# Design review: a nanobody against an Aurantimonas peptidase-domain protein

The target is a Peptidase S24/S26A/S26B/S26C domain-containing protein from Aurantimonas sp. 22II-16-19i, possibly just one domain of it.

Target sequence: MGYLADGSIVLYSDRHALPLPDMIGQVIVVGLYDGQVLLKRLLRGSEPGLFDLESINGPTLSDRRVEWFSHVDFIIPPWRASQMRLP

Starting nanobody: QVKLEESGGGLVQAGGSLRLSCAASERSSSIYAMAWFRQAPGAEREFVAVINWNGDSTYYADSVKGRFTISRDNAKVTVYLQMNNLKREDTAVYFCAVLKWDDSDGDLVVKVYWGQGTQVTVSS

In silico complex, binder last:
Amino acid sequence: MGYLADGSIVLYSDRHALPLPDMIGQVIVVGLYDGQVLLKRLLRGSEPGLFDLESINGPTLSDRRVEWFSHVDFIIPPWRASQMRLP
Amino acid sequence: QVKLEESGGGLVQAGGSLRLSCAASERSSSIYAMAWFRQAPGAEREFVAVINWNGDSTYYADSVKGRFTISRDNAKVTVYLQMNNLKREDTAVYFCAVLKWDDSDGDLVVKVYWGQGTQVTVSS
């Protein structure tokens, strides 16, 4: 993941049940079956239908099933995002 | 699922004013914020202004501070952008956005619903 600092707010708009061709190798939004919504670099897993989810600040989540995939529409950096929170 | 209806764009001379409106066909209970973004030809979409749904916390891009005011109708899911002292650099397509809480953990990832945009052209 590039310059995504802690506290950023990531906007996404579309959910796809299958990855679009241009998502492999890219930082995208993924929805997992347990309800987690994560920002990860999408990599192919060890088998079809499984994916490795790479993070800059931690270990890769290996061979995960992903419920839906989305491109990132926009990223609000952390200093600006803190201005949008409730007082 | 969310429909956004933008209005108020058009052609205006530099120094003039416009008021944009955006109505969302959404109940307010899941809305985190509403915002305006803009995109000039050949440029990336950029943030303009945001208002949280409690209505009192606003934030503006530096390029529009003091000239633009974002507000909302307390009774409706509607946001406004009052644009004063317009400059040629403000020429862009202006997009309304609704930011909804996802069922995720907090503030990191937010579902955005984009409007189709309204053209603002500032001449001479």

The site centres on a target strand running from Ile9 to Tyr12, followed by a loop carrying Ser13 and Arg15. Around it lie strand residues Val29, Val37 to Leu39, Asp73 and Phe74, and a helix bearing Arg80 and Met84. The binder's CDR3 pairs with the central strand, backbone to backbone, while its framework meets target Phe74 and its CDR2 meets the helix.

All structures and binding outcomes here are computed, and none has been tested by experiment. Both chains are numbered sequentially, without an antibody numbering scheme. Mutations are always in the binder, and each variant is compared with the parent, the best design up to that point.

## 1. Tyr59→Gln/Leu99→Tyr

This pair is predicted to impair binding, and the variant has no reliable placement on the target. In the parent, CDR2's Tyr59 rests against target Trp79 and Arg80, and CDR3's Leu99 against target Leu11. Losing the first ring or crowding Leu11 with a new one could each be responsible.

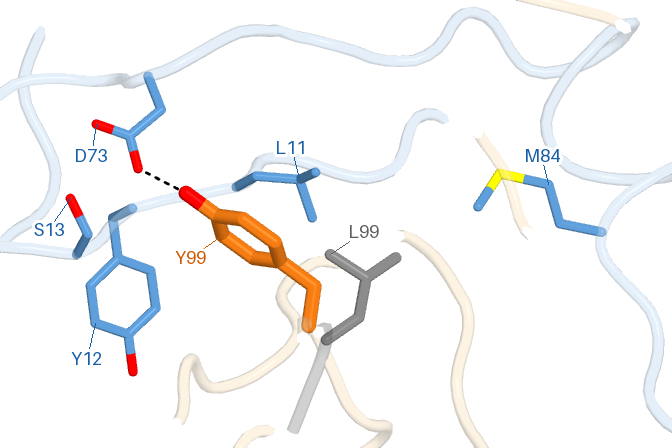
Leu99→Tyr near target Leu11, Tyr12 and Met84, with the old side chain gray, the new one orange and target residues blue. Only one of the repeated predictions is pictured each time, with dashes for its possible hydrogen bonds; the text goes by what most predictions agree on, which may be fewer bonds.

## 2. Asn54→Ser/Ser104→Asn

Predicted binding is essentially unchanged, so the parent stays. Position 54 in CDR2 has no lasting target contact with either residue. In CDR3, Asn104 sits more fully against target Val37 than serine does, without evident benefit.

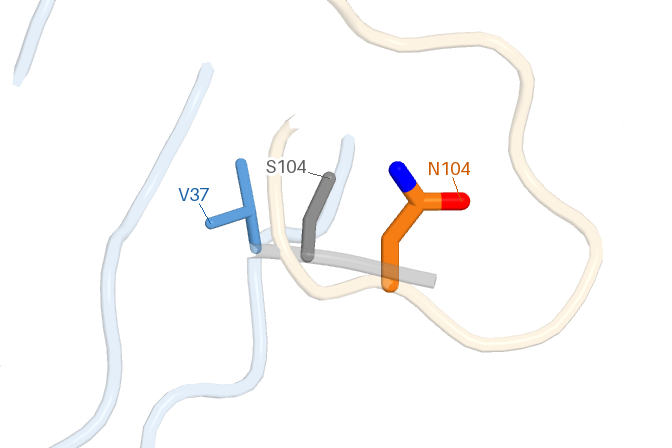
Ser104→Asn beside target Val37.

## 3. Val110→Met

The mutation is predicted to improve binding, and this variant becomes the parent. Val110 lies in the paired stretch of CDR3, against target Ile9 and Leu11. Methionine keeps the backbone hydrogen bonds to target Val10 and Tyr12 and the Ile9 contact, though not the Leu11 contact. Nearby, binder Asp102 reaches target Val37, and binder Lys111 is no longer close to the like charge of target Arg15. A flexible hydrophobic side chain may let the whole loop settle better.

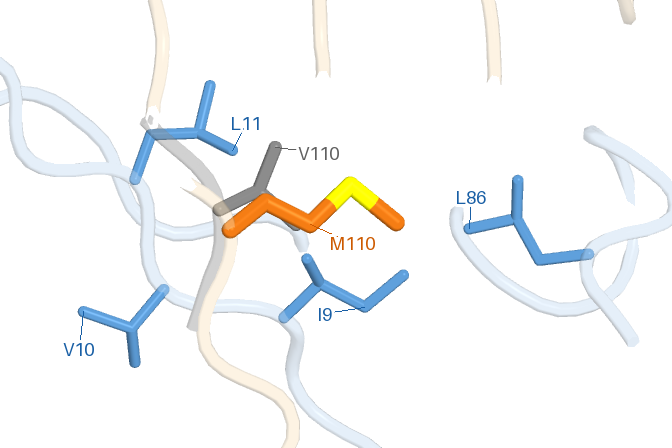
Val110→Met with target Ile9, Val10, Leu11 and Leu86.

## 4. Asp105→Ala/Leu108→Arg/Val112→Lys

These CDR3 mutations are predicted to impair binding severely, leaving no dependable pose. The parent's Asp105 only grazes target Val37, but Leu108 covers target Gly7 and Ile9, and Val112 nestles among target Leu11, Tyr12, Ser13 and Asp73. Positive charges at these two hydrophobic anchors are probably costly, even with Asp73 nearby.

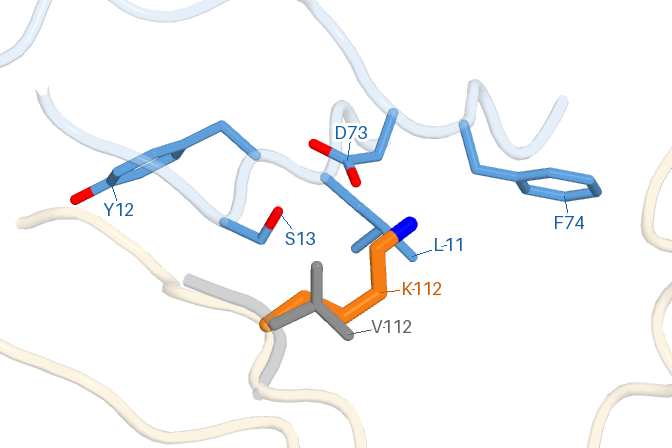
Val112→Lys, laid onto the parent's pose, near target Leu11, Tyr12, Asp73 and Phe74.

## 5. Leu108→Asp/Val109→Met/Met110→Val

Here the prediction is much weaker binding, with no credible complex. All three positions belong to the paired stretch, where Val109 faces target Tyr12 and Val29. Valine at 110 gives up the earlier gain but is compatible with binding in the starting model. Suspicion therefore falls more on a carboxylate beside target Ile9, or on the longer side chain at 109.

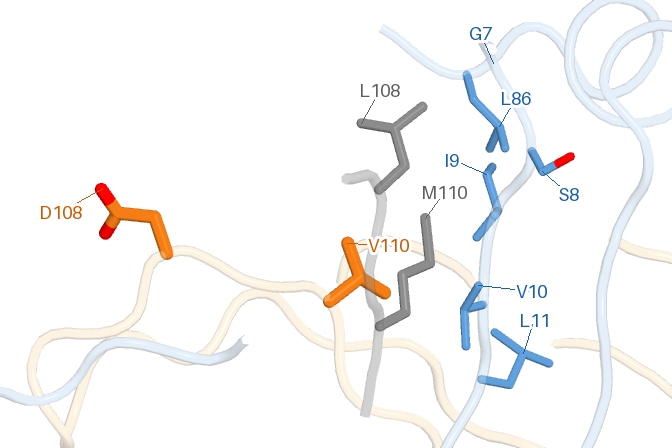
Met110→Val and Leu108→Asp, laid onto the parent's pose, along target Gly7 to Leu11 and Leu86.

## 6. Leu108→Ile/Val112→Lys

The pair is predicted to impair binding greatly, and the binder cannot be placed with confidence. Isoleucine preserves the hydrophobic character facing target Ile9, although it branches closer to the backbone. Lys112, shared with variant 4, is the likelier cause because it brings a charge against target Leu11, but it is not tested alone.

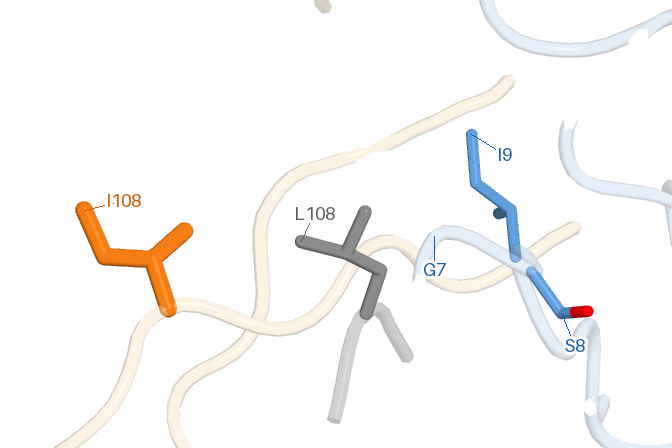
Leu108→Ile, laid onto the parent's pose, beside target Gly7, Ser8 and Ile9.

## 7. Asp105→Trp/Val112→Ile

Modelled binding is impaired, and the parent is kept. For all its size, Trp105 only brushes target Gly35 and Val37. Ile112 retains valine's backbone bond and its contacts with target Leu11, Tyr12 and Ser13, but leaves Asp73. Elsewhere, binder Tyr32 loses target Leu86, while binder Asp107 gains a hydrogen bond to the backbone of target Leu39. A large ring left mostly exposed may be the liability.

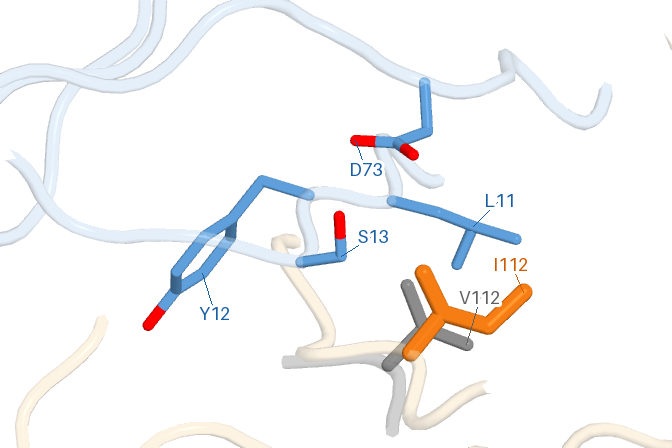
Val112→Ile among target Leu11, Tyr12, Ser13 and Asp73.

## 8. Val109→Ile/Val112→Ile

Together these are predicted to improve binding, and both are carried forward. Ile109 extends valine's reach from target Tyr12 and Val29 to Val37, Leu38 and Leu39, apparently filling a hydrophobic hollow more completely. Ile112 now lies against target Leu11 and Phe74, and framework Trp114 trades its hydrogen bond to target Asp73 for contact with Phe74. Since Ile112 also appears in the poorer variant 7, its own contribution is uncertain.

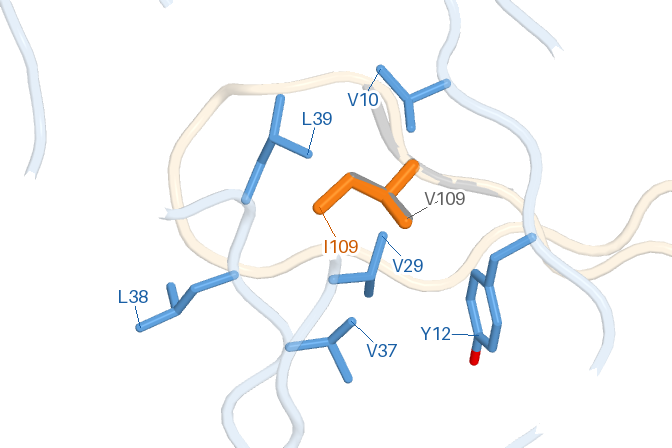
Val109→Ile surrounded by target Tyr12, Val29, Val37, Leu38 and Leu39.

## 9. Ile112→Gly

This single mutation is predicted to impair binding sharply. The backbone hydrogen bond to target Tyr12 survives, but the side-chain contacts with target Leu11 and Phe74 vanish, and binder Tyr59 loses its hydrogen bond to target Arg80. Strand pairing alone seems insufficient here: glycine removes hydrophobic cover and probably loosens the strand as well.

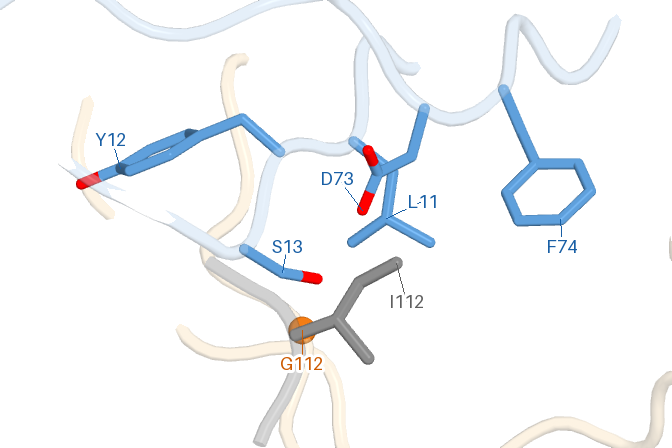
Ile112→Gly near target Leu11, Tyr12 and Phe74.

## 10. Asp102→Val/Lys111→Leu

A large loss of binding is predicted, with no trustworthy pose. In the parent, Asp102 forms a salt bridge with target Arg15 and a hydrogen bond with target Tyr12, while Lys111 hydrogen-bonds to the backbone of target Ser13. Neither replacement side chain can make such bonds, which suggests that this edge of the site needs polar partners.

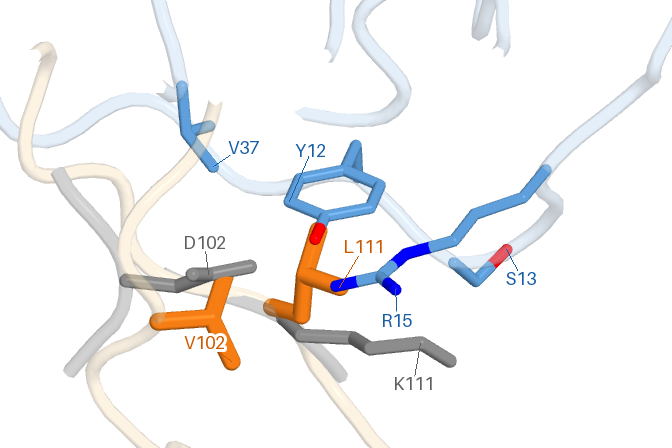
Lys111→Leu and Asp102→Val, laid onto the parent's pose, near target Tyr12, Ser13, Arg15 and Val37.

## 11. Asn54→Met

The mutation leaves predicted binding about where it was and is not retained. Asn54 just skims target Pro87, and methionine finds no stable partner. With variant 2, this suggests that the position contributes little.

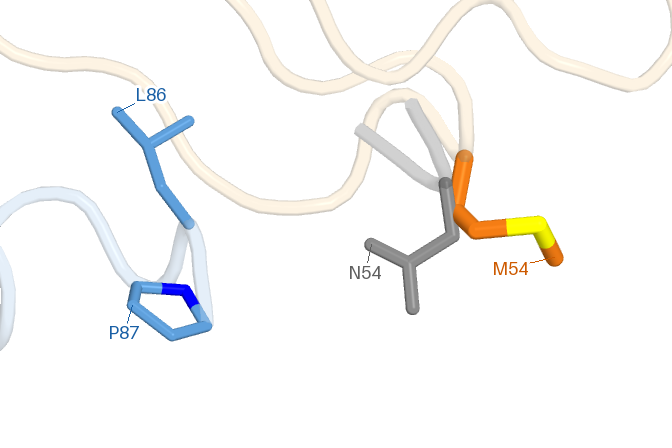
Asn54→Met near target Leu86 and Pro87.

## 12. Trp101→Leu/Ser104→Thr/Lys111→Arg

This CDR3 trio is predicted to improve binding and makes the next parent. Neither residue at 101 holds a target contact. Thr104 gives up serine's hydrogen bonds to target Val37, but binder Asp103 takes over the backbone pairing. Arg111 keeps lysine's contacts with target Tyr12 and Arg15 and its bond to Ser13, despite placing its charge near Arg15. Framework Arg45 also reaches target Phe74. The gain may come from a reseated loop and cannot be assigned to one mutation.

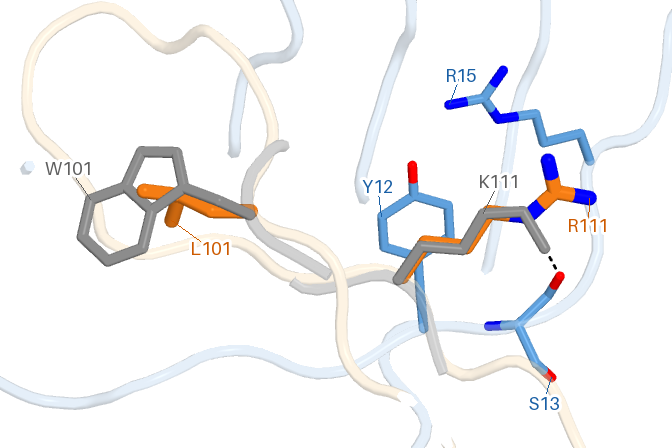
Lys111→Arg and Trp101→Leu with target Tyr12, Ser13 and Arg15.

## 13. Leu108→Pro/Ile109→Val

The two mutations are predicted to impair binding. Pro108 still pairs with the backbone of target Val10 but loses leucine's contact with Ile9. Val109 withdraws from target Val10, Leu38 and Leu39, and binder Asp103 no longer bonds to target Val37. Thinner hydrophobic packing is a plausible cause, consistent with variant 8.

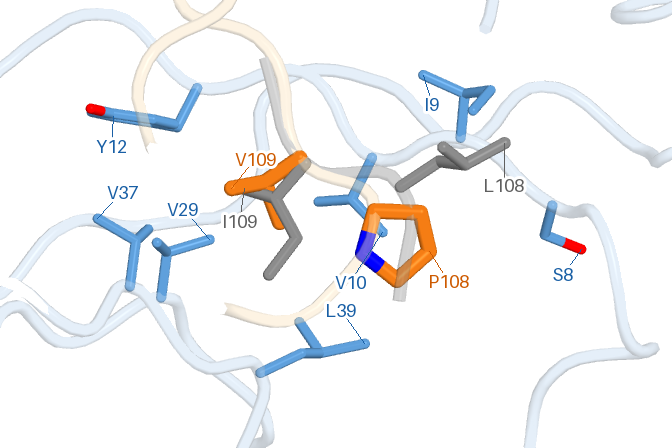
Ile109→Val and Leu108→Pro with target Ile9, Val10, Tyr12, Val29, Val37 and Leu39.

## 14. Asn52→Phe/Asp105→Tyr/Ile112→Leu

Binding is expected to be impaired relative to the parent. In CDR2, Phe52 leans on target Met84, which asparagine scarcely reaches. Tyr105 meets target Gln36 in place of aspartate's partner Leu38, and Leu112 keeps target Leu11 and Phe74 while exchanging side-chain contact with Tyr12 for Ser13. These shifts do not clearly explain the decline, though variant 7 also pairs an aromatic at 105 with a poorer prediction.

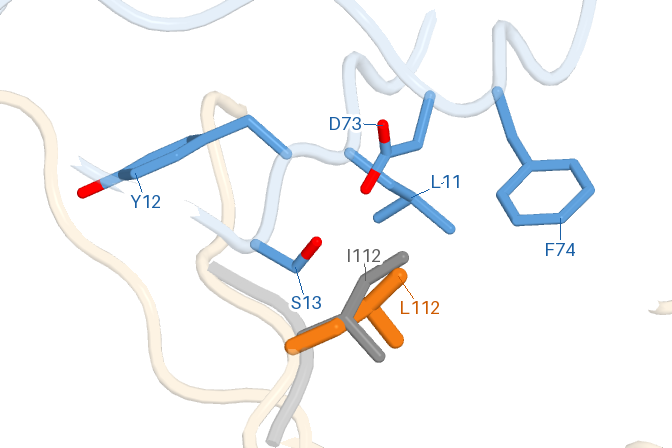
Ile112→Leu among target Leu11, Tyr12, Ser13 and Phe74.

## 15. Ile31→Arg/Trp53→Ser

The pair is predicted to improve binding, and both mutations join the parent. Neither position 31 in CDR1 nor 53 in CDR2 has a persistent target contact, before or after. However, binder Asp56 gains a salt bridge with target Arg85 and binder Val50 reaches target Leu86, while binder Arg45 leaves target Phe74. The effect appears indirect, perhaps because replacing these hydrophobic side chains lets CDR2 sit differently.

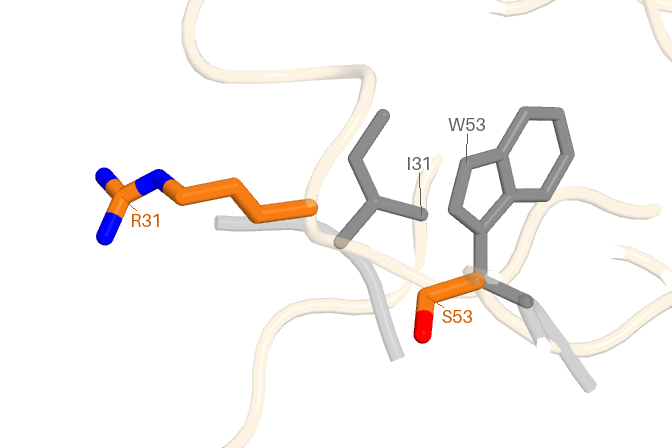
Ile31→Arg and Trp53→Ser, with no target residue close enough to be drawn.

## 16. Thr104→Glu/Ile109→Thr/Met110→Ile

Predicted binding is badly impaired, and no convincing complex emerges. Glu104 brings a charge to a position touching target Val37, and Thr109 puts a hydroxyl into the hydrophobic hollow that isoleucine fills. Ile110 replaces a methionine that by now spans target Ile9, Leu11 and Leu86. Any of these could contribute.

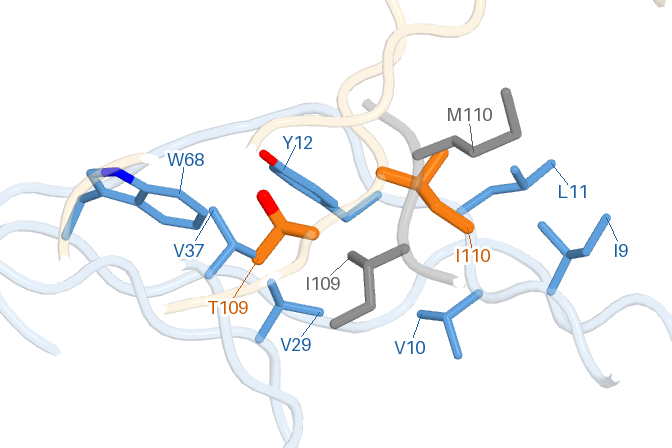
Met110→Ile and Ile109→Thr, laid onto the parent's pose, with target Ile9 to Tyr12, Val29 and Val37.

## 17. Leu108→Phe/Arg111→Pro

These mutations are predicted to impair binding substantially, and the binder shifts on the target. Phe108 spreads over target Gly7, Ser8 and Ile9 but leaves Pro87. Pro111 still touches target Tyr12, yet loses arginine's bond to Ser13 and contact with Arg15. CDR2 also loses contacts with target Met84, Arg85 and Leu86. Proline suits a paired strand poorly and may drive the shift, although the bulkier Phe108 could too.

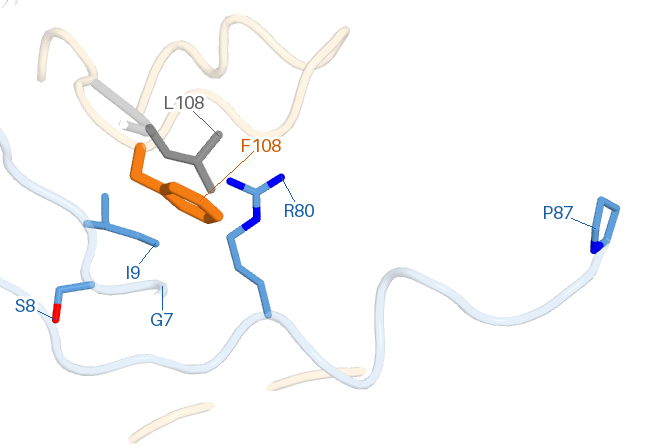
Leu108→Phe near target Gly7, Ser8, Ile9, Arg80 and Pro87.

## 18. Met110→Ile

On its own, this mutation is predicted to impair binding drastically, with no reliable pose remaining. It could therefore account for variant 16 by itself. Methionine's flexible chain may fit among target Ile9, Leu11 and Leu86 in a way that isoleucine cannot. Branching alone is not the explanation, since the starting design accommodates valine here.

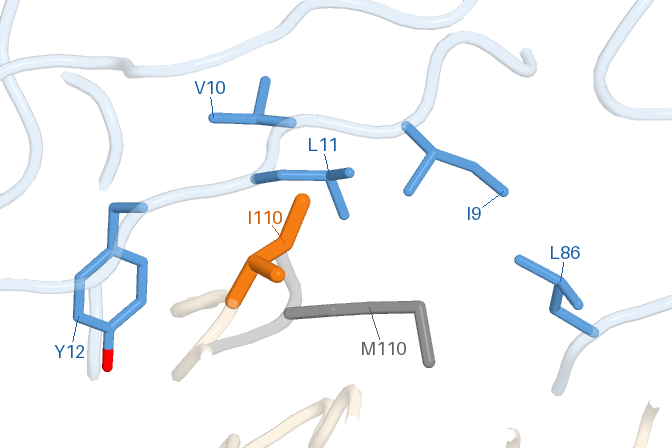
Met110→Ile, laid onto the parent's pose, with target Ile9, Leu11, Tyr12 and Leu86.

## The resulting design

The best design is variant 15, which has a confidently modelled interface and is predicted to bind far better than the start. It carries Ile31→Arg/Trp53→Ser/Trp101→Leu/Ser104→Thr/Val109→Ile/Val110→Met/Lys111→Arg/Val112→Ile.

Final sequence: QVKLEESGGGLVQAGGSLRLSCAASERSSSRYAMAWFRQAPGAEREFVAVINSNGDSTYYADSVKGRFTISRDNAKVTVYLQMNNLKREDTAVYFCAVLKLDDTDGDLIMRIYWGQGTQVTVSS

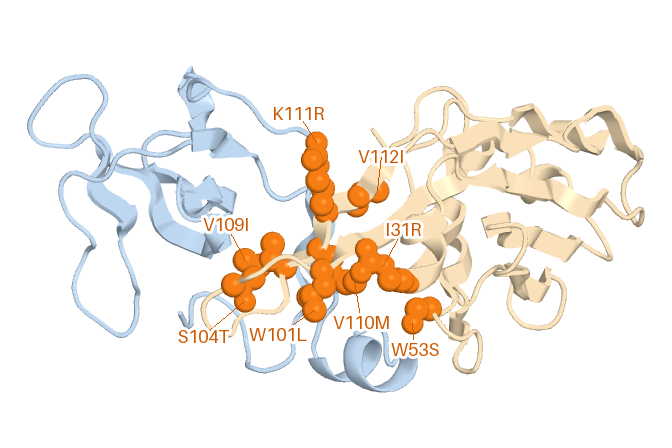
The final complex, with the target pale blue, the binder pale orange and side chains that differ from the start as orange spheres.

## What this target wants from a binder

The predictions favor a CDR3 strand, binder positions 108 to 112, that pairs with target Val10 and Tyr12 and adds closely fitted hydrophobic side chains. Leucine at 108 covers target Ile9, isoleucine at 109 fills the hollow by Val29 and Val37 to Leu39, and isoleucine at 112 bridges Leu11 and Phe74. The clearest evidence, from single mutations, supports methionine at 110 and a side chain at 112.

At the polar edge, the favored designs keep binder Asp102 opposite target Tyr12 and Arg15, with arginine or lysine at 111 bonding to Ser13. Framework Phe37 and Trp114 cover target Phe74, while CDR2 holds the helix and following loop through Val50, Asp56, Ser57 and Tyr59.

The predictions argue against isoleucine at 110 and glycine at 112. With less certainty, because these changes come in combination, they also disfavor charges at 108 or 112, a smaller or polar residue at 109, proline in the paired strand, aromatics at 105, and hydrophobic replacements of the polar pair at 102 and 111.